# Reading a nanobody interface on a MarR regulator

The target is a DNA-binding transcriptional regulator of the MarR family from Actinomycetes, possibly just one domain of the protein.

Target sequence: MPGYVIRRLQQAYSSAWLRYVGPDLTGPQFAVMLAIRLHPGVEQGSLAKAAALDRSTMAGVVKRLETRELILRVQPPEDGRKRLLYLTDTGIDLLAEVDLKARQLDDLLRESLDPVASRQHLNERADVWESLTAE

Starting nanobody (VHH): EVQLVESGGGLVQAGGSLRLSCAASGFTTSKYKVYWYRQAPGKEREWVAAITSSGHSAYADSVKGRFTISRDNSKNTVYLQMNSLKPEDTAVYYCNVEITIGGDGYEEYWGQGTQVTVSS

Predicted complex (target, then binder):
């Protein structure tokens, strides 16, 4: 049952994250902050794809990160409905600390995986499954 | 009445420094996010820097490492320290505050702006 295996894998990854990376950022919060670092000043909806989050989850994560003052929302004067996202200096520092630990976890997981089960292989499976609901 | 008054602009040679001030009245700057924007002639107004209510800062890439935003709560004033100025920094600089009015609603207030001119 693919659904059961996916849930089991997700739970195992979340547990490994908490144990090896810690509670300062959740996986989704880290993904959003990393996406902002790579694409500063990009509109929130456009960043959801980069963070692999749906729009509702993205909005919730952004609100929590803003409340923690790790990110800032900037509205361009030409369109006050746009929300451009930037990291604060505190957000940059926290992201750098968490990123070091996340890389260590990635190395640990890579050592435990068959080389054939690479990141590329997982991405290819995600692409196939996403195509089932593509419009 | 909410008011923002910018000052400290002027003419400076490339590589020089200026400090802009945004004096606030009618609200407490430490409760809200305060932004600096700039507008060069014939261009759209662009964001420069911001300071959060807790004093955390963010910067546009074009000014990061050269500009520093800060706040003096005793004077209810936000500053923009501008170092290593370049001719492309020439603009009118504005401060701006978003004051939350409930839910996701807010009101925007702008100062009148202060001119910064950087000569080659």
């Amino acid at each position: 049952m693919p659904g059961y295996v996916i849930r089991r894998l997700q739970q195992a990854y979340s547990s490994a994250w908490l144990r090896y990376v810690g509670p300062d950022l959740t996986g989704p919060q880290f993904a959003v902050m990393l996406a902002i670092r790579l694409h500063p000043g990009v509109e929130q909806g456009s960043l959801a794809k980069a963070a692999a989050l749906d729009r509702s989850t993205m909005a919730g994560v952004v609100k929590r990160l803003e409340t923690r003052e790790l990110i800032l929302r900037v509205q361009p004067p030409e369109d006050g409905r746009k929300r451009l996202l930037y990291l604060t200096d505190t957000g940059i520092d926290l992201l750098a600390e968490v990123d070091l630990k996340a890389r260590q976890l990635d190395d640990l997981l890579r050592e435990s995986l068959d080389p054939v089960a690479s990141r590329q292989h997982l991405n290819e499976r995600a692409d196939v499954w996403e195509s089932l609901t593509a419009e | 009445e909410v008011q923002l008054v910018e000052s400290g602009g002027g003419l400076v040679q490339a590589g020089g420094s200026l400090r802009l001030s945004c004096a606030a009245s009618g609200f407490t700057t430490s409760k809200y996010k305060v932004y600096w924007y700039r507008q060069a002639p014939g261009k759209e107004r662009e964001w420069v820097a911001a300071i959060t209510s807790s004093g955390h800062s963010a910067y546009a890439d074009s000014v990061k490492g050269r500009f520093t935003i800060s706040r003096d709560n005793s004077k209810n004033t936000v500053y923009l320290q501008m170092n290593s100025l370049k001719p492309e920094d020439t603009a009118v600089y504005y401060c701006n505050v978003e004051i939350t009015i409930g839910g996701d609603g807010y009101e925007e207030y702008w100062g009148q702006g202060t001119q910064v001119t950087v000569s080659s």

The site on the target includes Glu66, Asp89 and Thr90 in helices, Leu72, Arg73, Val74 and Tyr86 in strands, and Glu69, Gln75, Pro77 and Thr88 in loops. Numbering runs sequentially along each chain, without an antibody scheme.

All structures and binding outcomes here come from computation, not experiment. Each step edits the working design, meaning the best nanobody so far, and is judged against it.

## CDR1 and CDR2

Problem: What follows from alanine in place of Lys33, in the binder's CDR1?

Solution: The edit is predicted to be strongly deleterious and is dropped. Lys33 forms a salt bridge with the target's Glu66 and rests against its Leu72. With alanine, no reliable binding arrangement emerges, probably because a methyl group supplies neither the charge nor the reach.

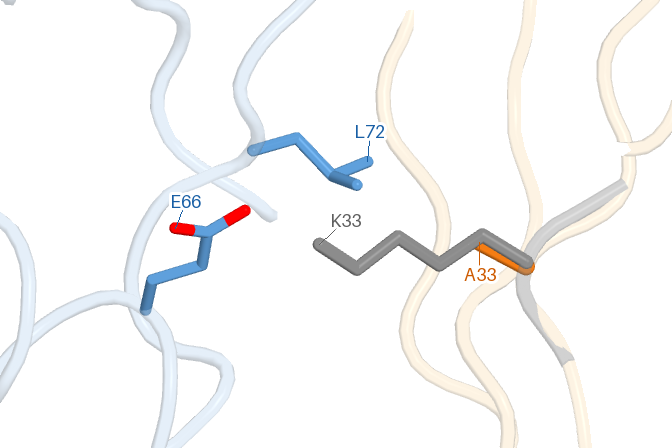
Alanine in place of Lys33, overlaid on the earlier pose near target Glu66 and Leu72, with the old side chain gray, the new one orange and target residues blue. Only one of the repeated predictions is pictured each time, with dashes for its possible hydrogen bonds; some don't hold up in repeat predictions, and the text doesn't count them.

Problem: How does glycine in place of Ser54, in CDR2, fare?

Solution: It is predicted to be beneficial and enters the working design. Serine hydrogen-bonds to the target's Glu69 through both backbone and side chain, while glycine keeps only the backbone bond. Losing a bond does not explain a gain, but glycine may let the loop turn more comfortably.

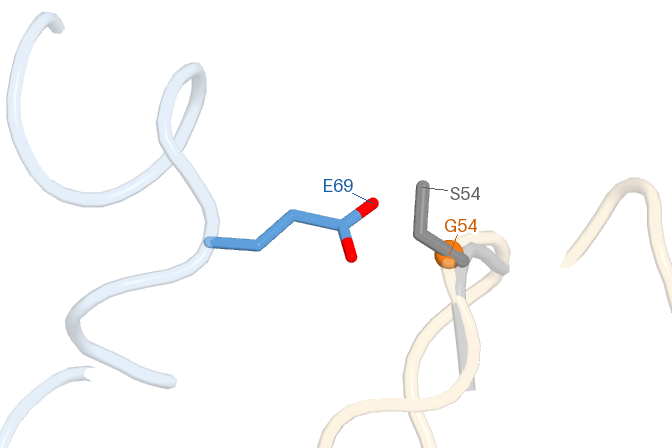
Glycine in place of Ser54, beside target Glu69.

Problem: What happens in CDR2 with methionine in place of Ala50 and histidine in place of Gly55?

Solution: Together they are predicted to be strongly deleterious, so neither is kept. Ala50 sits against the target's Leu72, and Gly55 only grazes its Glu69. The variant cannot be placed with confidence. Both edits add bulk, so crowding is plausible at either position.

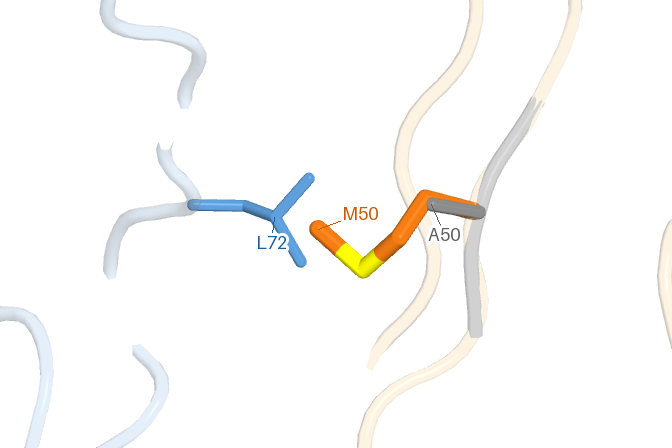
Methionine in place of Ala50, overlaid on the earlier pose near target Leu72.

## The loops facing the target's Glu69 and Gln75

Problem: What is the effect of aspartate in place of Gly54 in CDR2, with phenylalanine in place of Tyr106 in CDR3?

Solution: A strongly deleterious effect is predicted, and both edits are discarded. Gly54 bonds through its backbone to the target's Glu69, and Tyr106 hydrogen-bonds to the target's Gln75 and Arg83. The variant has no dependable pose. Aspartate brings negative charge toward an acid and phenylalanine lacks tyrosine's hydroxyl, so either could be responsible.

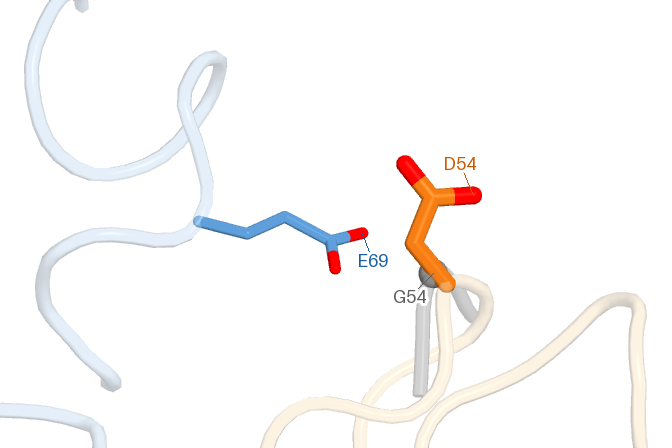
Aspartate in place of Gly54, with target Glu69.

Problem: What does aspartate in place of Glu108 do in CDR3?

Solution: This edit is predicted to be neutral and is not adopted. Glu108 just brushes the target's Gln75, and the shorter aspartate makes no consistent contact. The charge is unchanged, and the lost contact apparently contributes little.

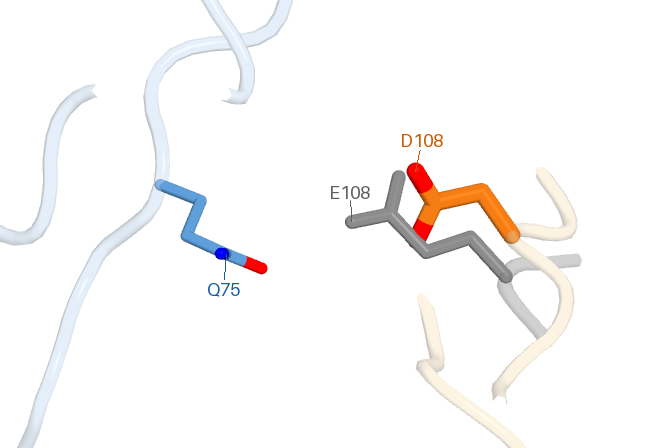
Aspartate in place of Glu108, near target Gln75.

Problem: How does CDR2 respond to glutamine in place of both Gly54 and His56?

Solution: The pair is predicted to be strongly deleterious and is set aside. Gln54 keeps the backbone bond to the target's Glu69 and adds packing there. Gln56 retains histidine's contact with target Thr88 and hydrogen bond to Thr90, but stops packing on Glu69 and Thr90. The binder's Ser57 also loses hydrogen bonds to target Asp89, suggesting that the edits disturb the surrounding loop.

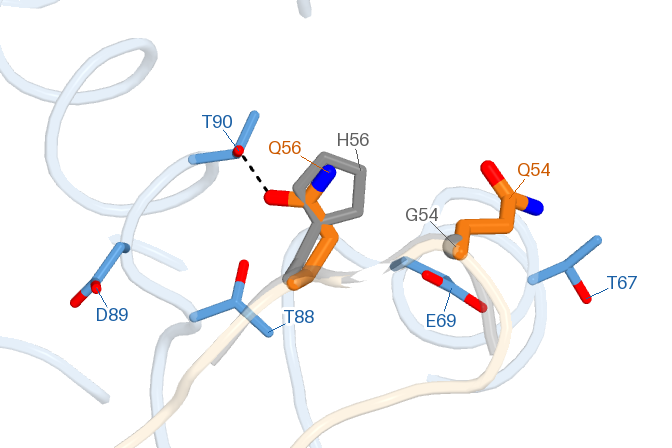
Glutamine in place of Gly54 and His56, with target Glu69, Thr88, Asp89 and Thr90.

## Around the target's Glu66, Gln75 and Asp89

Problem: What comes of arginine in place of Lys33 in CDR1?

Solution: Arginine is predicted to be deleterious, so lysine stays. The new side chain lies against the target's Leu72 but does not reproduce lysine's salt bridge to target Glu66. Taken with the alanine result, this suggests that the charge must also be positioned precisely, which arginine's broader tip may prevent.

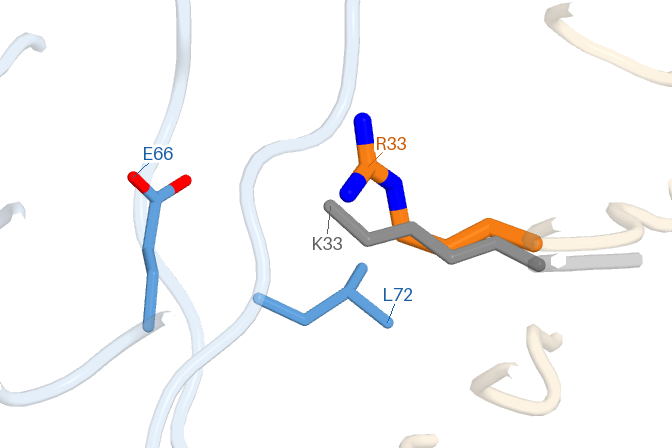
Arginine in place of Lys33, with target Glu66 and Leu72.

Problem: How does histidine in place of Ser57, in CDR2, compare?

Solution: The prediction is neutral, and serine remains. Histidine preserves serine's backbone and side-chain hydrogen bonds to the target's Asp89 and adds packing on it. The binder's Ala58 also meets target Leu72. These additions bring no clear gain, perhaps because the backbone already does most of the work at position 57.

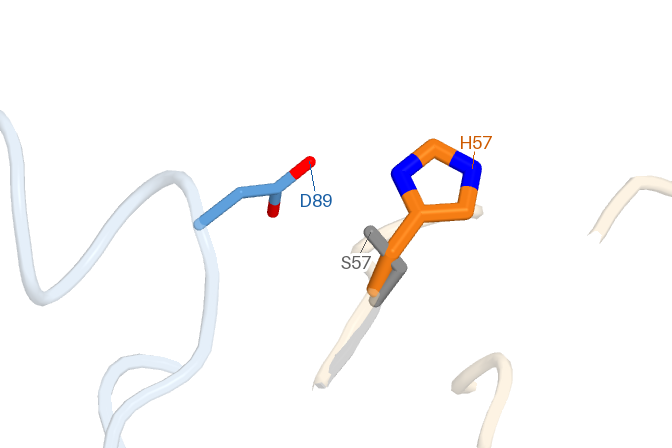
Histidine in place of Ser57, beside target Asp89.

Problem: What results from glutamine in place of Glu108 in CDR3?

Solution: Glutamine is predicted to be beneficial and joins the working design. Like glutamate, it only skims the target's Gln75. The binder's Ala58 gains contact with target Leu72, but that also happens in the preceding neutral step. Removing a negative charge may suit this acid-rich site, consistent with aspartate offering no gain, though the contacts do not establish it.

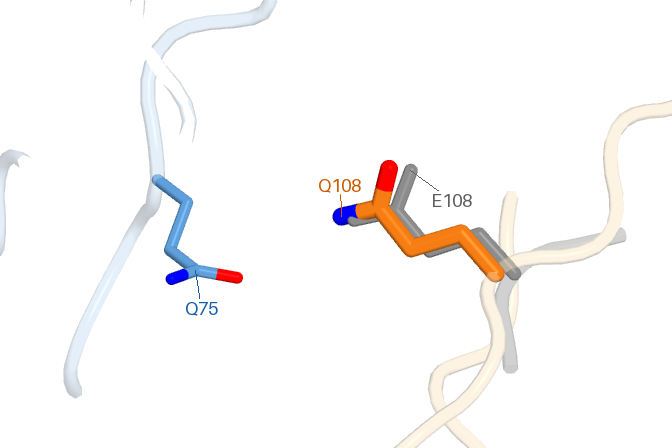
Glutamine in place of Glu108, near target Gln75.

Problem: What about glycine in place of Ser57 in CDR2, with glutamine in place of Glu98 in CDR3?

Solution: The combination is predicted to be neutral and is not carried forward. Gly57 keeps the backbone bonds to the target's Asp89 but loses the side-chain bond. Gln98 hydrogen-bonds to target Gln75, which glutamate scarcely reaches, while the binder's Ala58 leaves target Leu72. Gains and losses may cancel, or each may be small.

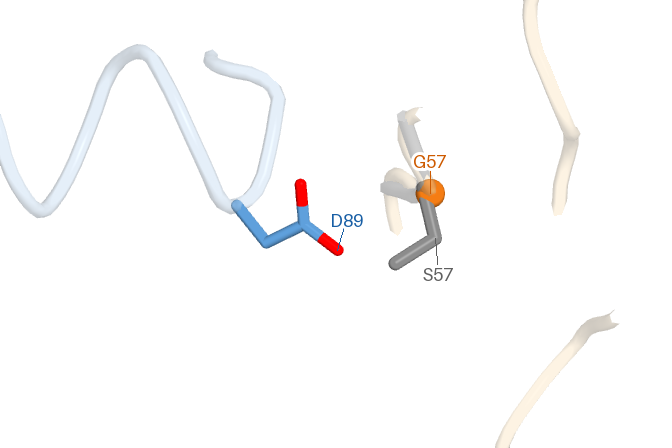
Glycine in place of Ser57, beside target Asp89.

Problem: How does the design fare with serine in place of His56 and arginine in place of Ser57, both in CDR2?

Solution: These edits are predicted to be beneficial, and the working design takes both. Ser56 gives up histidine's packing on the target's Glu69 and Thr90, keeps the Thr88 contact and Thr90 hydrogen bond, and gains a bond to the Glu69 backbone. Arg57 holds target Asp89 through backbone bonds alone, and the binder's Lys33 comes off target Leu72. Serine's new bond may help, as may positive charge near acids, although arginine forms no salt bridge. Their contributions cannot be separated.

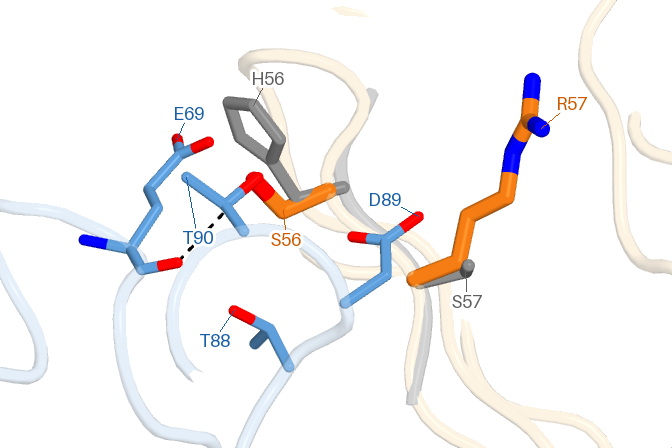
Serine in place of His56 and arginine in place of Ser57, with target Glu69, Thr88, Asp89 and Thr90.

## The target surface from Glu69 to Gln75

Problem: What does threonine in place of Ser53 do in CDR2?

Solution: Threonine is predicted to be neutral, leaving the working design unchanged. Both residues carry a hydroxyl and hydrogen-bond to the target's Glu69. The extra methyl group seems to be tolerated without adding anything.

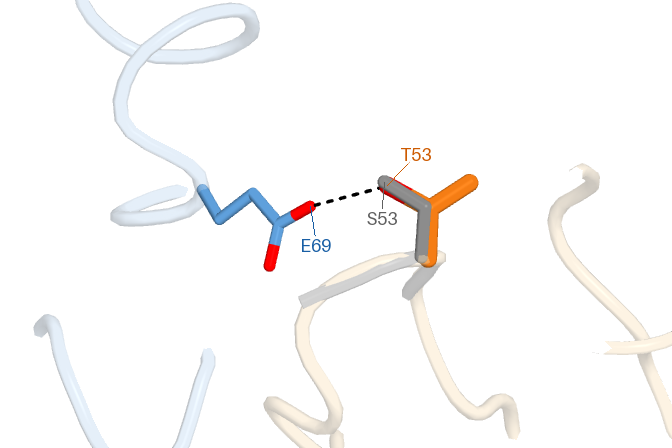
Threonine in place of Ser53, beside target Glu69.

Problem: What follows from proline in place of Ala50 in CDR2?

Solution: Proline is predicted to be strongly deleterious and is rejected. It still touches the target's Leu72, but the binder's Tyr35 and Trp47 lose their packing there, and its Thr52 stops packing on target Glu69. A new hydrogen bond from Trp47 to target Tyr86 does not compensate. Proline's ring may distort the backbone or displace neighbors in a tight space.

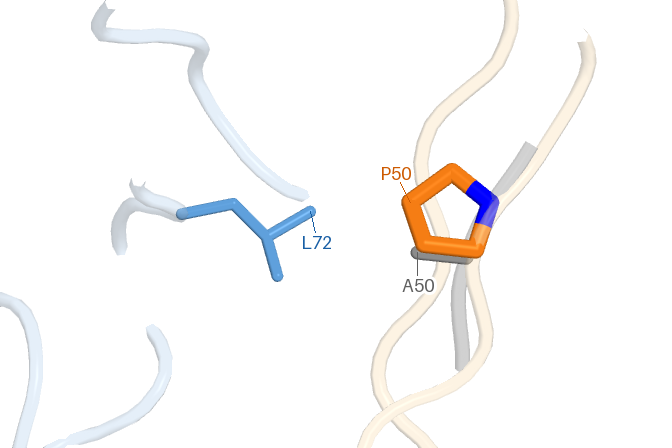
Proline in place of Ala50, against target Leu72.

Problem: What is the outcome of leucine in place of Ser56 in CDR2, with glutamine in place of Glu98 in CDR3?

Solution: The predicted outcome is strongly deleterious, and neither edit stays. Ser56 touches the target's Thr88 and bonds to its Thr90 and Glu69 backbone, while Glu98 now forms a salt bridge with target Arg73. The variant finds no convincing pose. Leucine's side chain cannot hydrogen-bond, and glutamine has no charge. Gln98 appears in an earlier neutral pair, but that working design lacks this bridge, so either edit could matter.

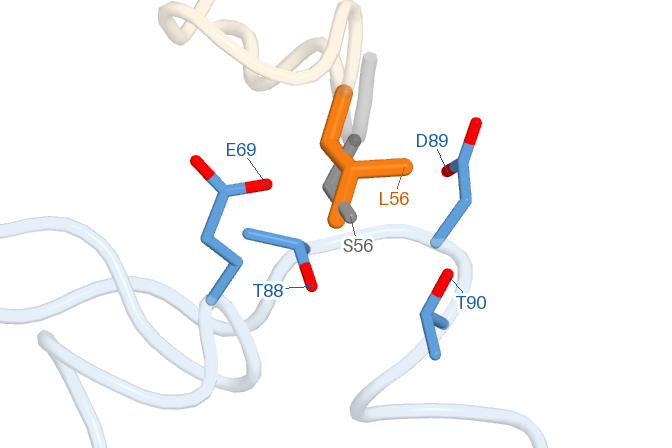
Leucine in place of Ser56, with target Glu69, Thr88, Asp89 and Thr90.

Problem: How does glycine in place of Ser53, in CDR2, compare?

Solution: It is predicted to be neutral, and serine is retained. The hydrogen bond to the target's Glu69 gives way to a glancing contact. The binder's Lys33 regains packing on target Leu72, while its Tyr106 loses packing on target Gln75. Serine's bond seems dispensable, perhaps because the binder's Thr52 and Gly54 also hold that glutamate.

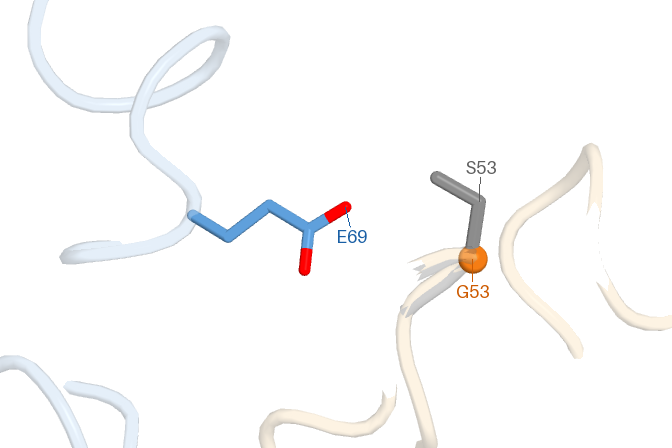
Glycine in place of Ser53, near target Glu69.

Problem: What happens with lysine in place of Ala50 in CDR2 and asparagine in place of Tyr106 in CDR3?

Solution: The pair is predicted to be strongly deleterious and is left out. Ala50 rests on the target's Leu72, while Tyr106 both packs against and hydrogen-bonds to target Arg73 and Gln75. No trustworthy pose remains. Lysine brings a long, charged side chain to a nonpolar patch, and asparagine lacks tyrosine's ring and reach. Either could explain the loss.

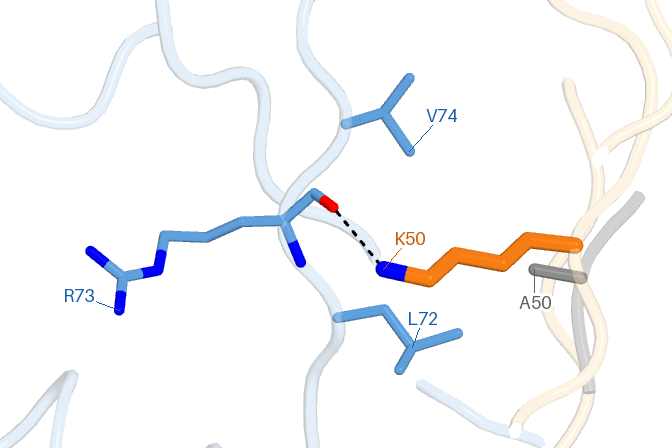
Lysine in place of Ala50, with target Leu72, Arg73 and Val74.

## What the target asks of a binder

The best design overall has glycine in place of Ser54, serine in place of His56, arginine in place of Ser57 and glutamine in place of Glu108. It is predicted to be far better than the start, with a confidently modelled interface.

Final sequence: EVQLVESGGGLVQAGGSLRLSCAASGFTTSKYKVYWYRQAPGKEREWVAAITSGGSRAYADSVKGRFTISRDNSKNTVYLQMNSLKPEDTAVYYCNVEITIGGDGYEQYWGQGTQVTVSS

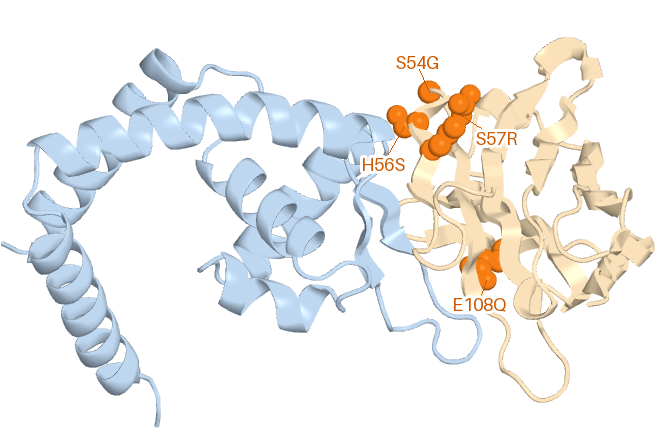
The whole final complex, with the target pale blue, the binder pale orange and side chains that differ from the start as orange spheres.

The predictions favor lysine at binder position 33, paired with target Glu66, and a small alanine at 50 against target Leu72. The binder's Tyr35, Tyr37 and Trp47, never edited here, provide aromatic cover for the target's Leu72, Val74, Pro77 and Tyr86.

In CDR2, they favor glycine at 54 by target Glu69 and a small hydrogen-bonding residue at 56, where serine is adopted together with Arg57. Position 57 holds target Asp89 through its backbone and, like 53, tolerates several side chains. In CDR3, they favor uncharged glutamine at 108, with Glu98 and Tyr106 retained against target Arg73, though those two are only tested in pairs.

The clearest edits to avoid, by these predictions, are replacing Lys33 and putting proline at 50. Paired edits also caution against long side chains at 50, acid or bulk at 54, bulk at 55, leucine or glutamine at 56, and losing Tyr106.